The surface this binder covers is mostly helical, with exposed aromatic rings beside small alanines and glycines, and polar side chains around the edge. It belongs to a Rap1a immunity protein domain-containing protein from a Gammaproteobacteria bacterium.

The target sequence: MRRKGLLKWTLAALLISSAHSAKALNATRCVFLAKAYEFHLQDPATLSQSQAFDAAFFLGYVAGFVGAERSFTLPRESTLADWADIVGRFAKTHPELHDRSRAECVFKALTEAFQQA

The starting design, an 88-residue minibinder: MSDEELEELKRKLTEAFEKFVRRVKENPEDPEEAAEEFIKEVEEIIENAIRRLREEGEDDDEDEKALKYVQYPVVQKARAIVEKFKKQ

Here is the predicted structure of the unmutated complex.
């Protein structure tokens, strides 16, 4: 089960497509990134346990994606906070993508921010 | 990882946290012991969730790293509560 290296490098976004119209708000979807990012921006003292979980999961997911993905050239001084802002803002400003997989949205957000043709 | 799996995990972590808070309130002179048990319980819950992902063929490194990251803010919140009781 180690084909994941190739999948991680080129396109979780290309292989994962959302078909769930009635379940658009589940945690596997891009809308999760937008909501969890909003929690991430709030004072931790104001969050419920569920909200705090979502914010932490969001950060860990972004860190894991960047660590596994080989197709980006990341700025040397960029941080997890920078990547989380890019991903979260992307998801918030693209509601048309909310039913897409969260992996696809992370890939698109970071590609748009860091990759040039 | 499905919404159902994520909600079950959140439920288990919330129950563990509520147990920790009750223990600190009932025995405010020993908050560190309650925190140690809570951290151990959180680690076990997370490890079990990761094992389930692997057994289901969802060998997704992103989800596993996300679950490992959940431990940091949960543990930090527990430590903040301990410090609050120690300063009183």
């Amino acid at each position: 089960m180690r084909r994941k290296g190739l999948l991680k490098w080129t396109l979780a976004a290309l292989l994962i497509s959302s078909a769930h119209s009635a379940k658009a708000l589940n945690a596997t979807r891009c809308v999760f990134l937008a909501k969890a990012y909003e929690f991430h921006l709030q004072d931790p003292a104001t969050l419920s346990q569920s909200q705090a979980f979502d914010a932490a999961f969001f950060l860990g997911y972004v860190a894991g994606f960047v660590g596994a993905e080989r197709s980006f050239t990341l700025p040397r001084e960029s941080t997890l906070a920078d990547w989380a802002d890019i991903v979260g803002r992307f998801a918030k400003t693209h509601p048309e993508l909310h039913d897409r997989s969260r992996a696809e949205c992370v890939f698109k957000a970071l590609t748009e921010a860091f990759q040039q043709a | 990882m499905s919404d159902e799996e994520l909600e079950e995990l959140k439920r288990k972590l919330t129950e563990a946290f509520e147990k920790f808070v009750r223990r600190v309130k009932e025995n405010p002179e020993d908050p560190e012991e309650a925190a140690e048990e809570f951290i151990k319980e959180v680690e076990e819950i997370i490890e079990n969730a990761i094992r389930r992902l692997r057994e289901e063929g969802e060998d997704d490194d992103e989800d596993e790293k996300a679950l490992k990251y959940v431990q940091y803010p949960v543990v930090q919140k527990a430590r903040a509560i301990v410090e609050k009781f120690k300063k009183q």

Every structure and outcome here is computed, and none is measured. The binder's first and third helices make the contacts. Its Leu6, Leu9, Leu13, Ala66, Leu67 and Val70 gather around the target's Phe53 and Phe57, while its Lys10 and Asp63 form salt bridges with the target's Asp54 and Arg102. Each variant is compared with the working design, the best so far.

What happens with phenylalanine in place of the binder's Val74, on the third helix? The variant ranks far better. Valine makes no lasting contact, whereas the ring reaches the target's Gln49, probably filling empty space. The binder's Thr14 also gains a hydrogen bond to Gln49, and its Lys65 settles against the target's Gly60 and Ala63. Phe74 joins the working design.

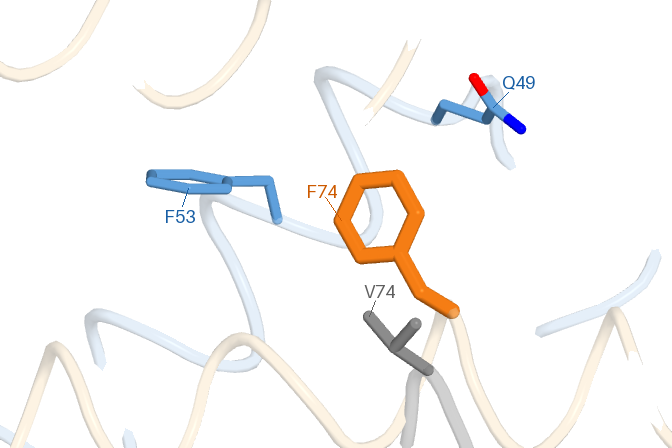
Phenylalanine in place of Val74 near the target's Gln49 and Phe53, with the old side chain gray, the new one orange and target residues blue. Here and below, any dashes link polar atoms that lie close in one sampled model; a bond that most other predictions lack is treated as absent in the text.

And valine in place of the binder's Lys77, about a turn further along? This ranks far worse. Lysine only grazes the target's Leu47 and Gln49, yet with valine no reliable binding position is predicted. So light a contact hardly explains the drop, though length and polarity may matter here.

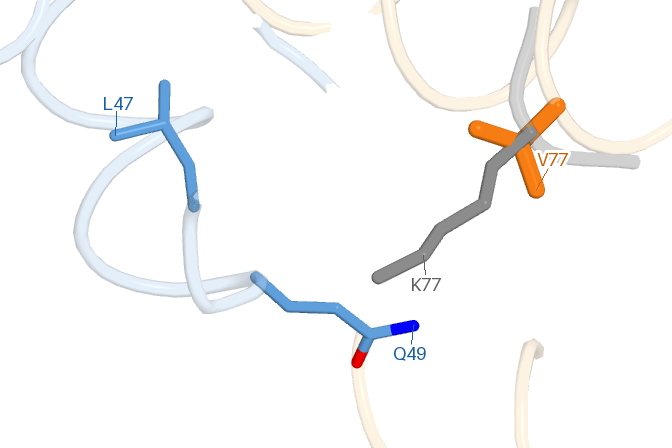
Valine in place of Lys77, laid onto the earlier pose beside the target's Leu47 and Gln49.

How does the binder fare with aspartate in place of Glu62 and valine in place of Ala66? Far worse, and its placement becomes uncertain. Glu62 lies against the target's Tyr61, Gly64 and Phe65, and Ala66 against Phe57 and Tyr61. The shorter acid may lose reach, or the branched valine may crowd the rings.

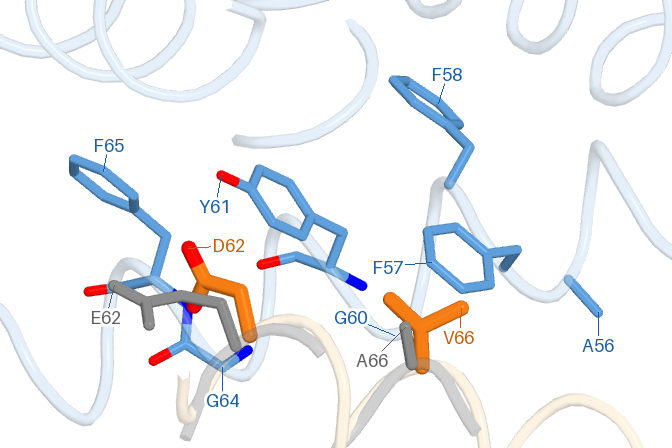
Aspartate at 62 and valine at 66, laid onto the earlier pose near the target's Phe57, Tyr61, Gly64 and Phe65.

What about methionine in place of the binder's Leu67, with isoleucine in place of Val70? The pair ranks far worse. Methionine only brushes the target's Phe57, where leucine sits firmly, while isoleucine keeps valine's contacts with Phe53 and Phe57. The contacts gained by the binder's Thr14 and Lys65 disappear, suggesting that staying hydrophobic does not guarantee the same fit.

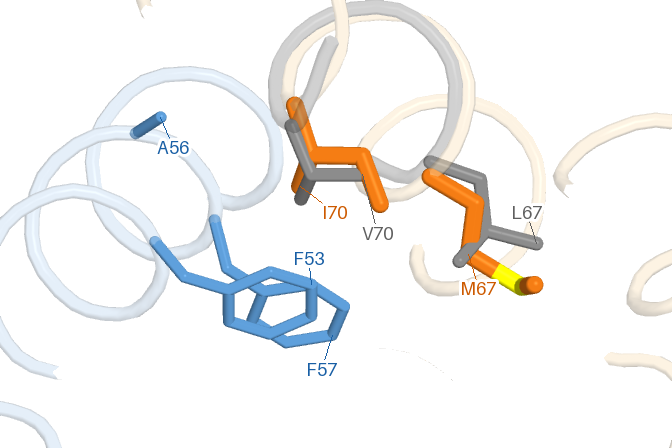
Methionine at 67 and isoleucine at 70, with the target's Phe53, Ala56 and Phe57.

On the binder's first helix, what comes of isoleucine in place of Asp3 and histidine in place of Phe17? The ranking is far worse. Aspartate touches the target's Asn26 and hydrogen-bonds to the backbone of Ala27, which isoleucine's nonpolar side chain cannot do. Histidine keeps the contact with Gln49 and adds a hydrogen bond, but the binder's Leu67 leaves the target's Phe57. Either substitution could be responsible.

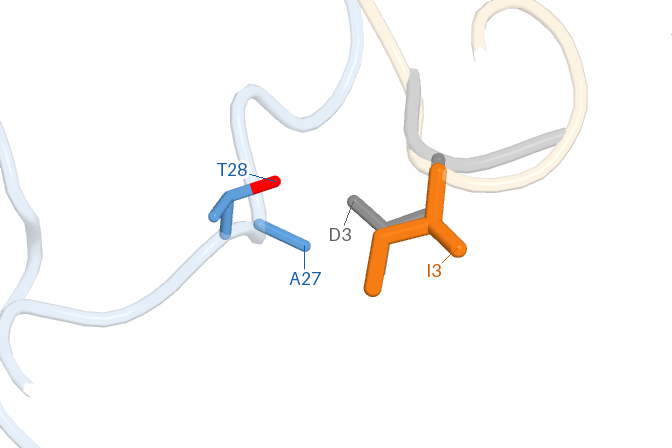
Isoleucine in place of Asp3 near the target's Ala27 and Thr28, with the old binder laid onto the new pose.

What if the binder has tryptophan in place of Tyr69 and valine in place of Pro73? It ranks about the same. Tryptophan keeps tyrosine's contact with the target's Gly60 and trades Leu59 and Leu80 for Ala56. Valine keeps proline's contact with Ala56 but loses Ala52. Gains and losses may cancel, and neither substitution is kept.

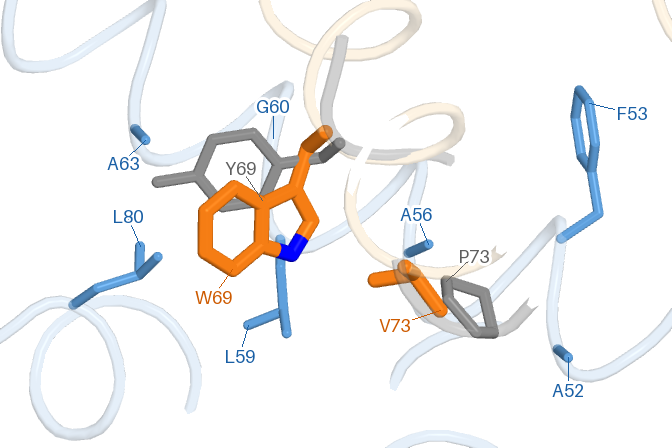
Tryptophan at 69 and valine at 73, with the target's Ala52, Ala56, Leu59, Gly60 and Leu80.

What does glutamate do in place of the binder's Val70? It ranks far worse, leaving no dependable model of the complex. Valine rests on the target's Phe53 and Phe57. A longer, charged side chain there would probably have to shed its water with no partner to compensate.

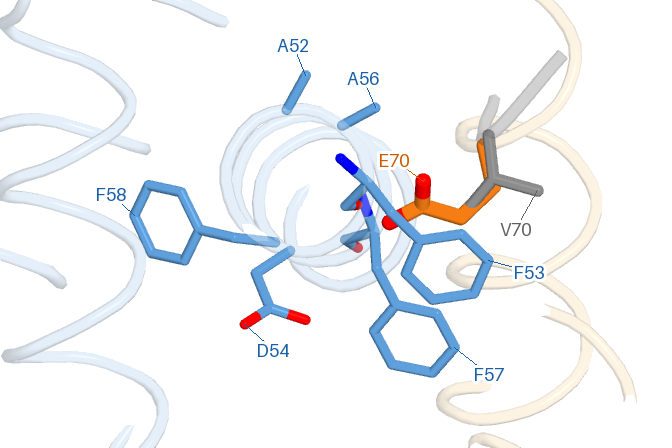
Glutamate in place of Val70, laid onto the earlier pose near the target's Phe53, Asp54 and Phe57.

And isoleucine in place of the binder's Asp63? This variant also ranks far worse, with no convincing placement on the target. Aspartate pairs with the target's Arg102, and isoleucine has no charge to offer it. That salt bridge likely helps anchor this end of the third helix.

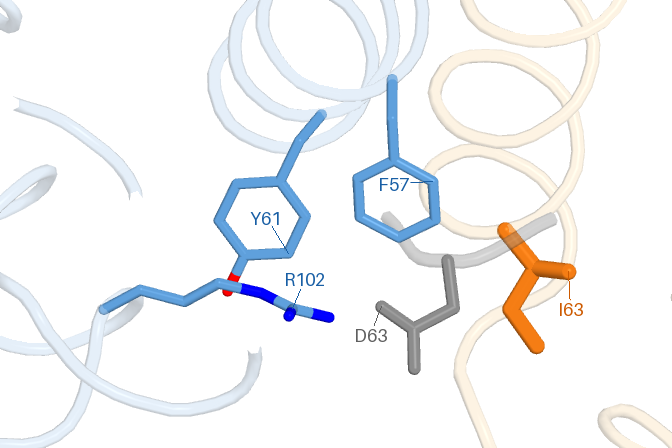
Isoleucine in place of Asp63, laid onto the earlier pose near the target's Phe57, Tyr61 and Arg102.

Where does the binder stand with valine in place of Leu67 and tryptophan in place of Pro73? It ranks far worse. The shorter valine loses leucine's hold on the target's Phe57, while tryptophan meets the same Ala52 and Ala56 as proline. The binder's Thr14 and Lys65 again lose contacts. Lost reach and added bulk are both plausible causes.

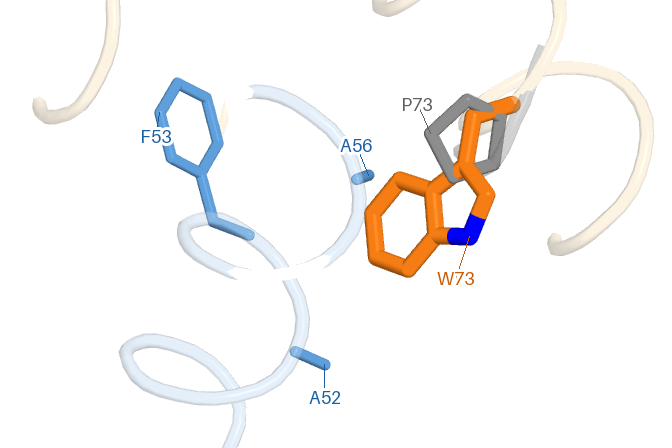
Tryptophan in place of Pro73 near the target's Ala52, Phe53 and Ala56, with the old binder laid onto the new pose.

What follows from glutamine in place of the binder's Asp3 and arginine in place of Lys77? Together they rank better. Glutamine keeps aspartate's contacts and adds a hydrogen bond to the target's Leu25 backbone. Arginine turns lysine's glancing touch into hydrogen bonds with Gln49 and the backbone of Pro44 and Leu47, as suits its broad, donor-rich tip. Although the binder's Thr14 and Phe17 lose their contacts with Gln49, both substitutions are carried forward.

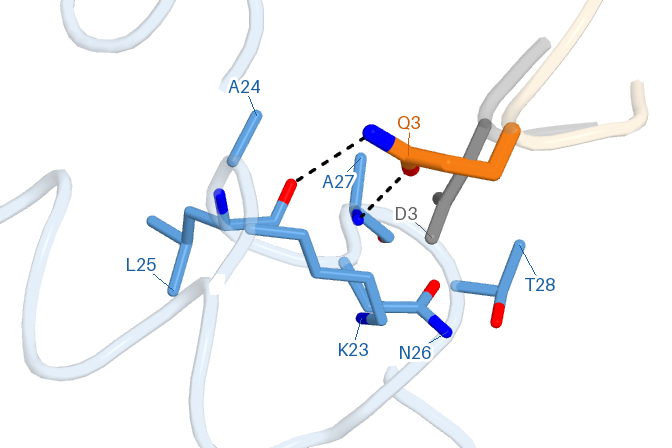
Glutamine in place of Asp3, with the target's Leu25, Asn26 and Ala27.

How about methionine in place of the binder's Pro73 and leucine in place of Arg77? The result ranks far worse. Methionine touches the target's Ala56 but not Ala52, and leucine keeps none of arginine's contacts. The lost hydrogen bonds are a likely cost, consistent with valine at 77, though methionine may contribute.

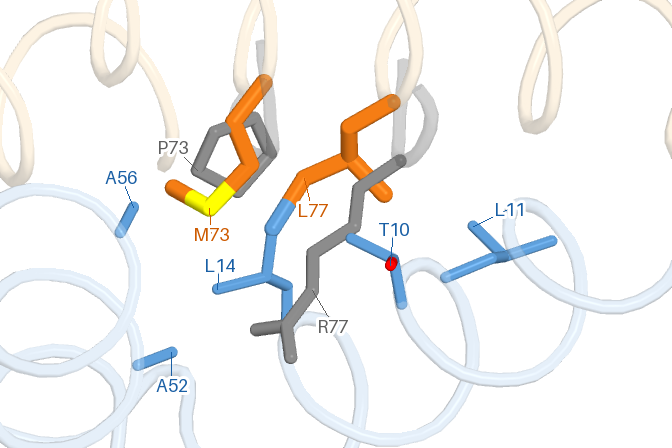
Methionine at 73 and leucine at 77 with the target's Thr10, Leu11, Leu14, Ala52 and Ala56, the old binder laid onto the new pose.

What is the effect of serine in place of the binder's Lys65 and alanine in place of Val70? This variant ranks better. Lysine lies across the target's Gly60, Ala63 and Gly64, whereas serine hydrogen-bonds to the backbone of those glycines, which have no side chains to obstruct it. Alanine still meets Phe53 and Phe57. The binder's Phe74 now reaches the target's Phe53, and its Phe17 regains Gln49. Smaller side chains may let the helix sit closer, and both enter the working design.

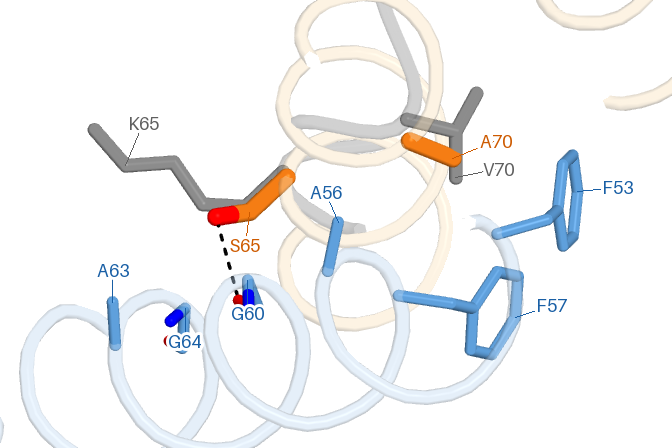
Serine at 65 and alanine at 70, with the target's Phe53, Phe57, Gly60, Ala63 and Gly64.

What of glutamate in place of the binder's Gln3 and isoleucine in place of Ala66? They rank far worse, and the predicted docking becomes unreliable. Glutamine contacts the target's Asn26 and Ala27, and alanine its Phe57 and Tyr61. Crowding at 66 is a suspect, as with valine, but this pair cannot separate it from the change at 3.

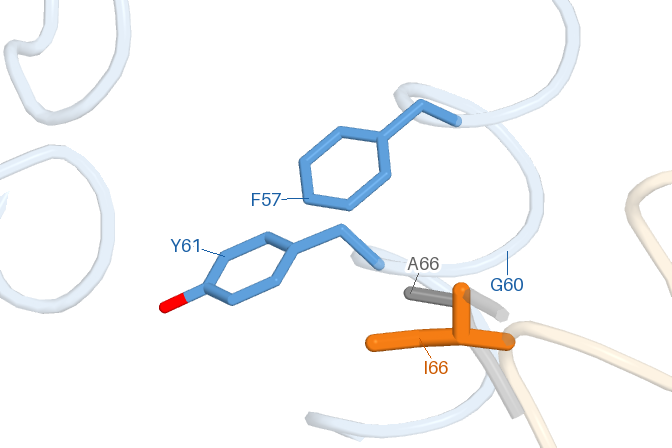
Isoleucine in place of Ala66, with the target's Phe57, Gly60 and Tyr61.

What happens with methionine in place of Gln88, at the binder's tail? The ranking hardly moves. Neither side chain holds a contact with the target, so little effect is expected, despite small shifts elsewhere. Gln88 stays.

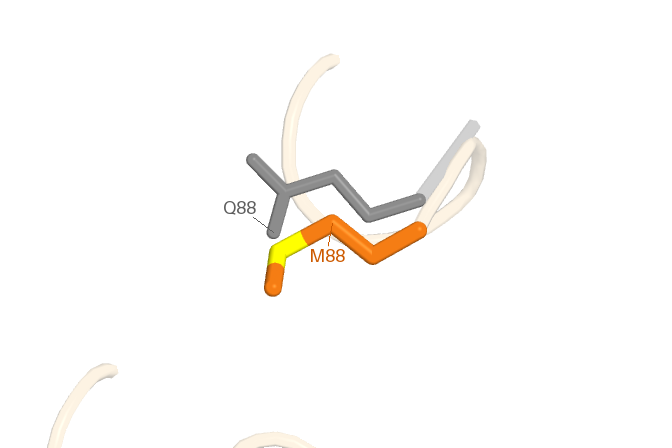
Methionine in place of Gln88, the old binder laid onto the new pose, with no target residue near enough to draw.

How do phenylalanine in place of the binder's Leu6 and isoleucine in place of Ala66 fare together? They rank worse. The ring adds the target's Ala27 and Phe32 to leucine's Phe53 and Phe57, and isoleucine touches the same rings as alanine. However, the binder's Asp63 loses its salt bridge, and its Leu67 and Ala70 leave the target's Phe57, as though the third helix were wedged away.

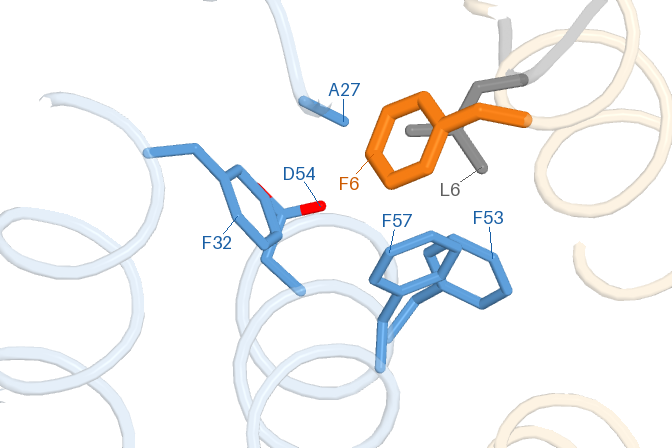
Phenylalanine in place of Leu6, with the target's Ala27, Phe32, Phe53 and Phe57.

And proline in place of the binder's Asp61, with methionine in place of Tyr69? The two leave the ranking about level. Proline touches the target's Ala68 just as aspartate does. Methionine keeps Gly60 and exchanges Leu59 and Leu80 for Ala56, much like tryptophan. Both positions appear tolerant, and the working design is unchanged.

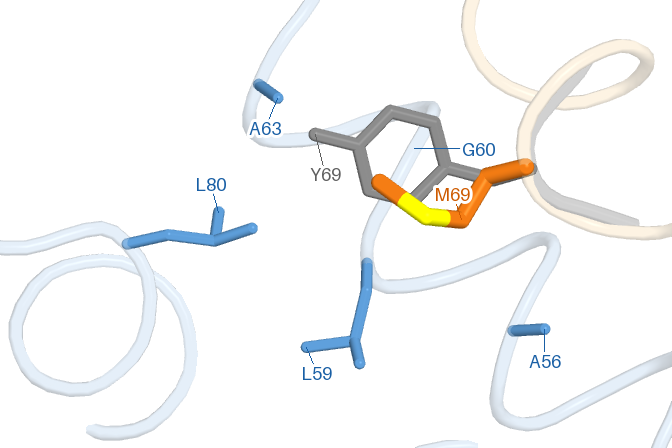
Methionine in place of Tyr69, with the target's Ala56, Leu59, Gly60 and Leu80.

What does phenylalanine in place of the binder's Leu6 do alone? It ranks about the same, and is not kept. The ring again adds the target's Ala27 and Phe32, so more contact need not mean a better design. This time the salt bridge and third-helix packing survive, pointing to isoleucine at 66 as the source of the earlier pair's loss.

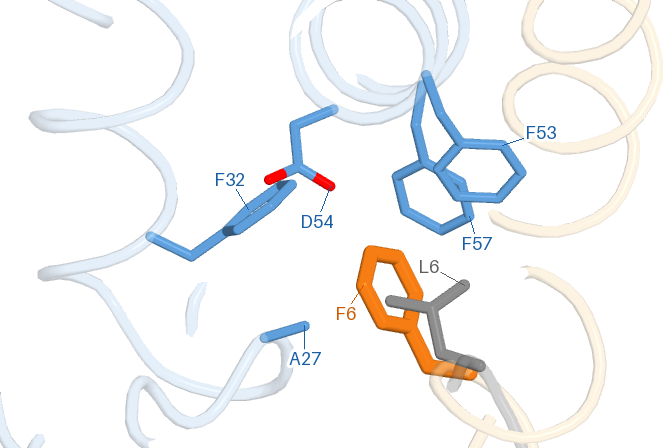
Phenylalanine alone in place of Leu6, with the target's Ala27, Phe32, Phe53 and Phe57.

What about threonine in place of Ser2, just before the binder's first helix? There is no real change in rank. Serine has no stable contact, and threonine merely skims the target's Ala27, apparently too lightly to matter. Ser2 remains.

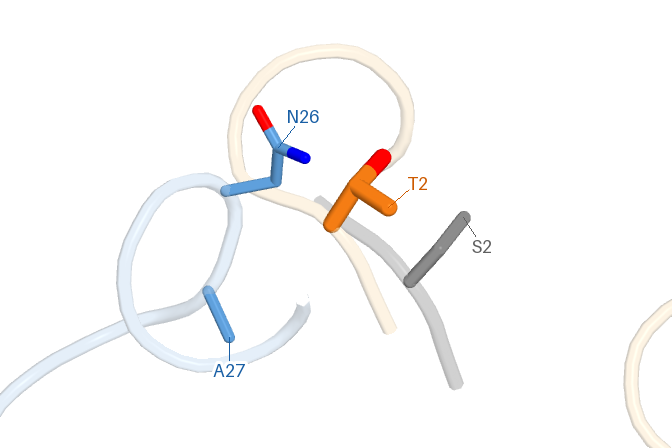
Threonine in place of Ser2, with the target's Asn26 and Ala27.

What if aspartate returns in place of the binder's Gln3? The variant ranks about the same, so Gln3 stays. Both residues touch the target's Asn26 and hydrogen-bond to the Ala27 backbone, and aspartate also rests against Leu25. This suggests that Arg77 supplied most of the gain when it arrived with glutamine.

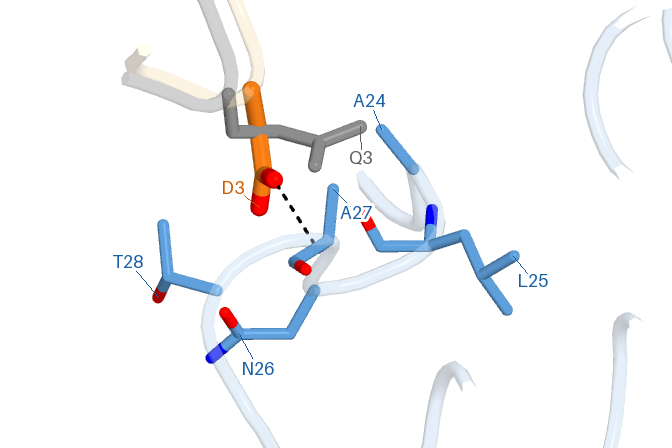
Aspartate in place of Gln3, with the target's Leu25, Asn26 and Ala27.

The best design overall carries Gln3, Ser65, Ala70, Phe74 and Arg77. It ranks far better than the start, and its interface is predicted with confidence.

Its sequence: MSQEELEELKRKLTEAFEKFVRRVKENPEDPEEAAEEFIKEVEEIIENAIRRLREEGEDDDEDESALKYAQYPFVQRARAIVEKFKKQ

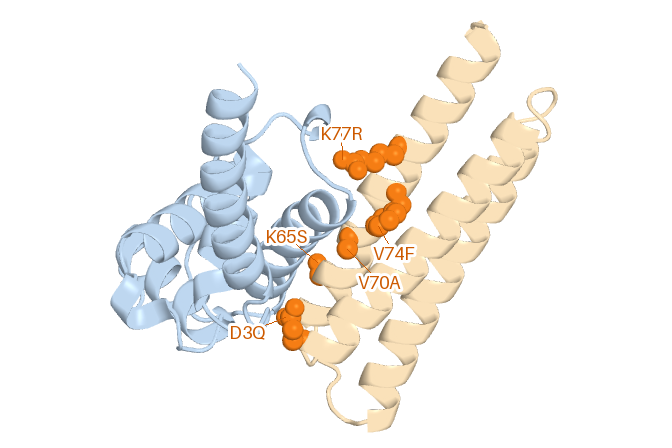
The final complex, with the target pale blue, the binder pale orange and side chains that differ from the start as orange spheres.

So what does this target want? The predictions favor a close hydrophobic fit over its Phe53, Phe57 and Tyr61, supplied by binder leucines at 6, 9, 13 and 67 and small alanines at 66 and 70. An aromatic ring at binder position 74, against the target's Gln49 and Phe53, gives the clearest single gain.

Around that core they favor matched polar groups on the binder: aspartate at 63 for the target's Arg102, arginine at 77 for the backbone of Pro44 and Leu47, and glutamine or aspartate at 3 for the Ala27 backbone. Serine at 65 suits the target's exposed glycines, though its benefit is seen only together with Ala70.

The binder substitutions to avoid are branched side chains at 66, negative charge at 70, and hydrophobic replacements at 63 or 77. Replacing Leu67 or putting a large side chain at 73 also looks risky, on the evidence of paired substitutions only. Binder positions 2, 61, 69 and 88 appear to leave more freedom.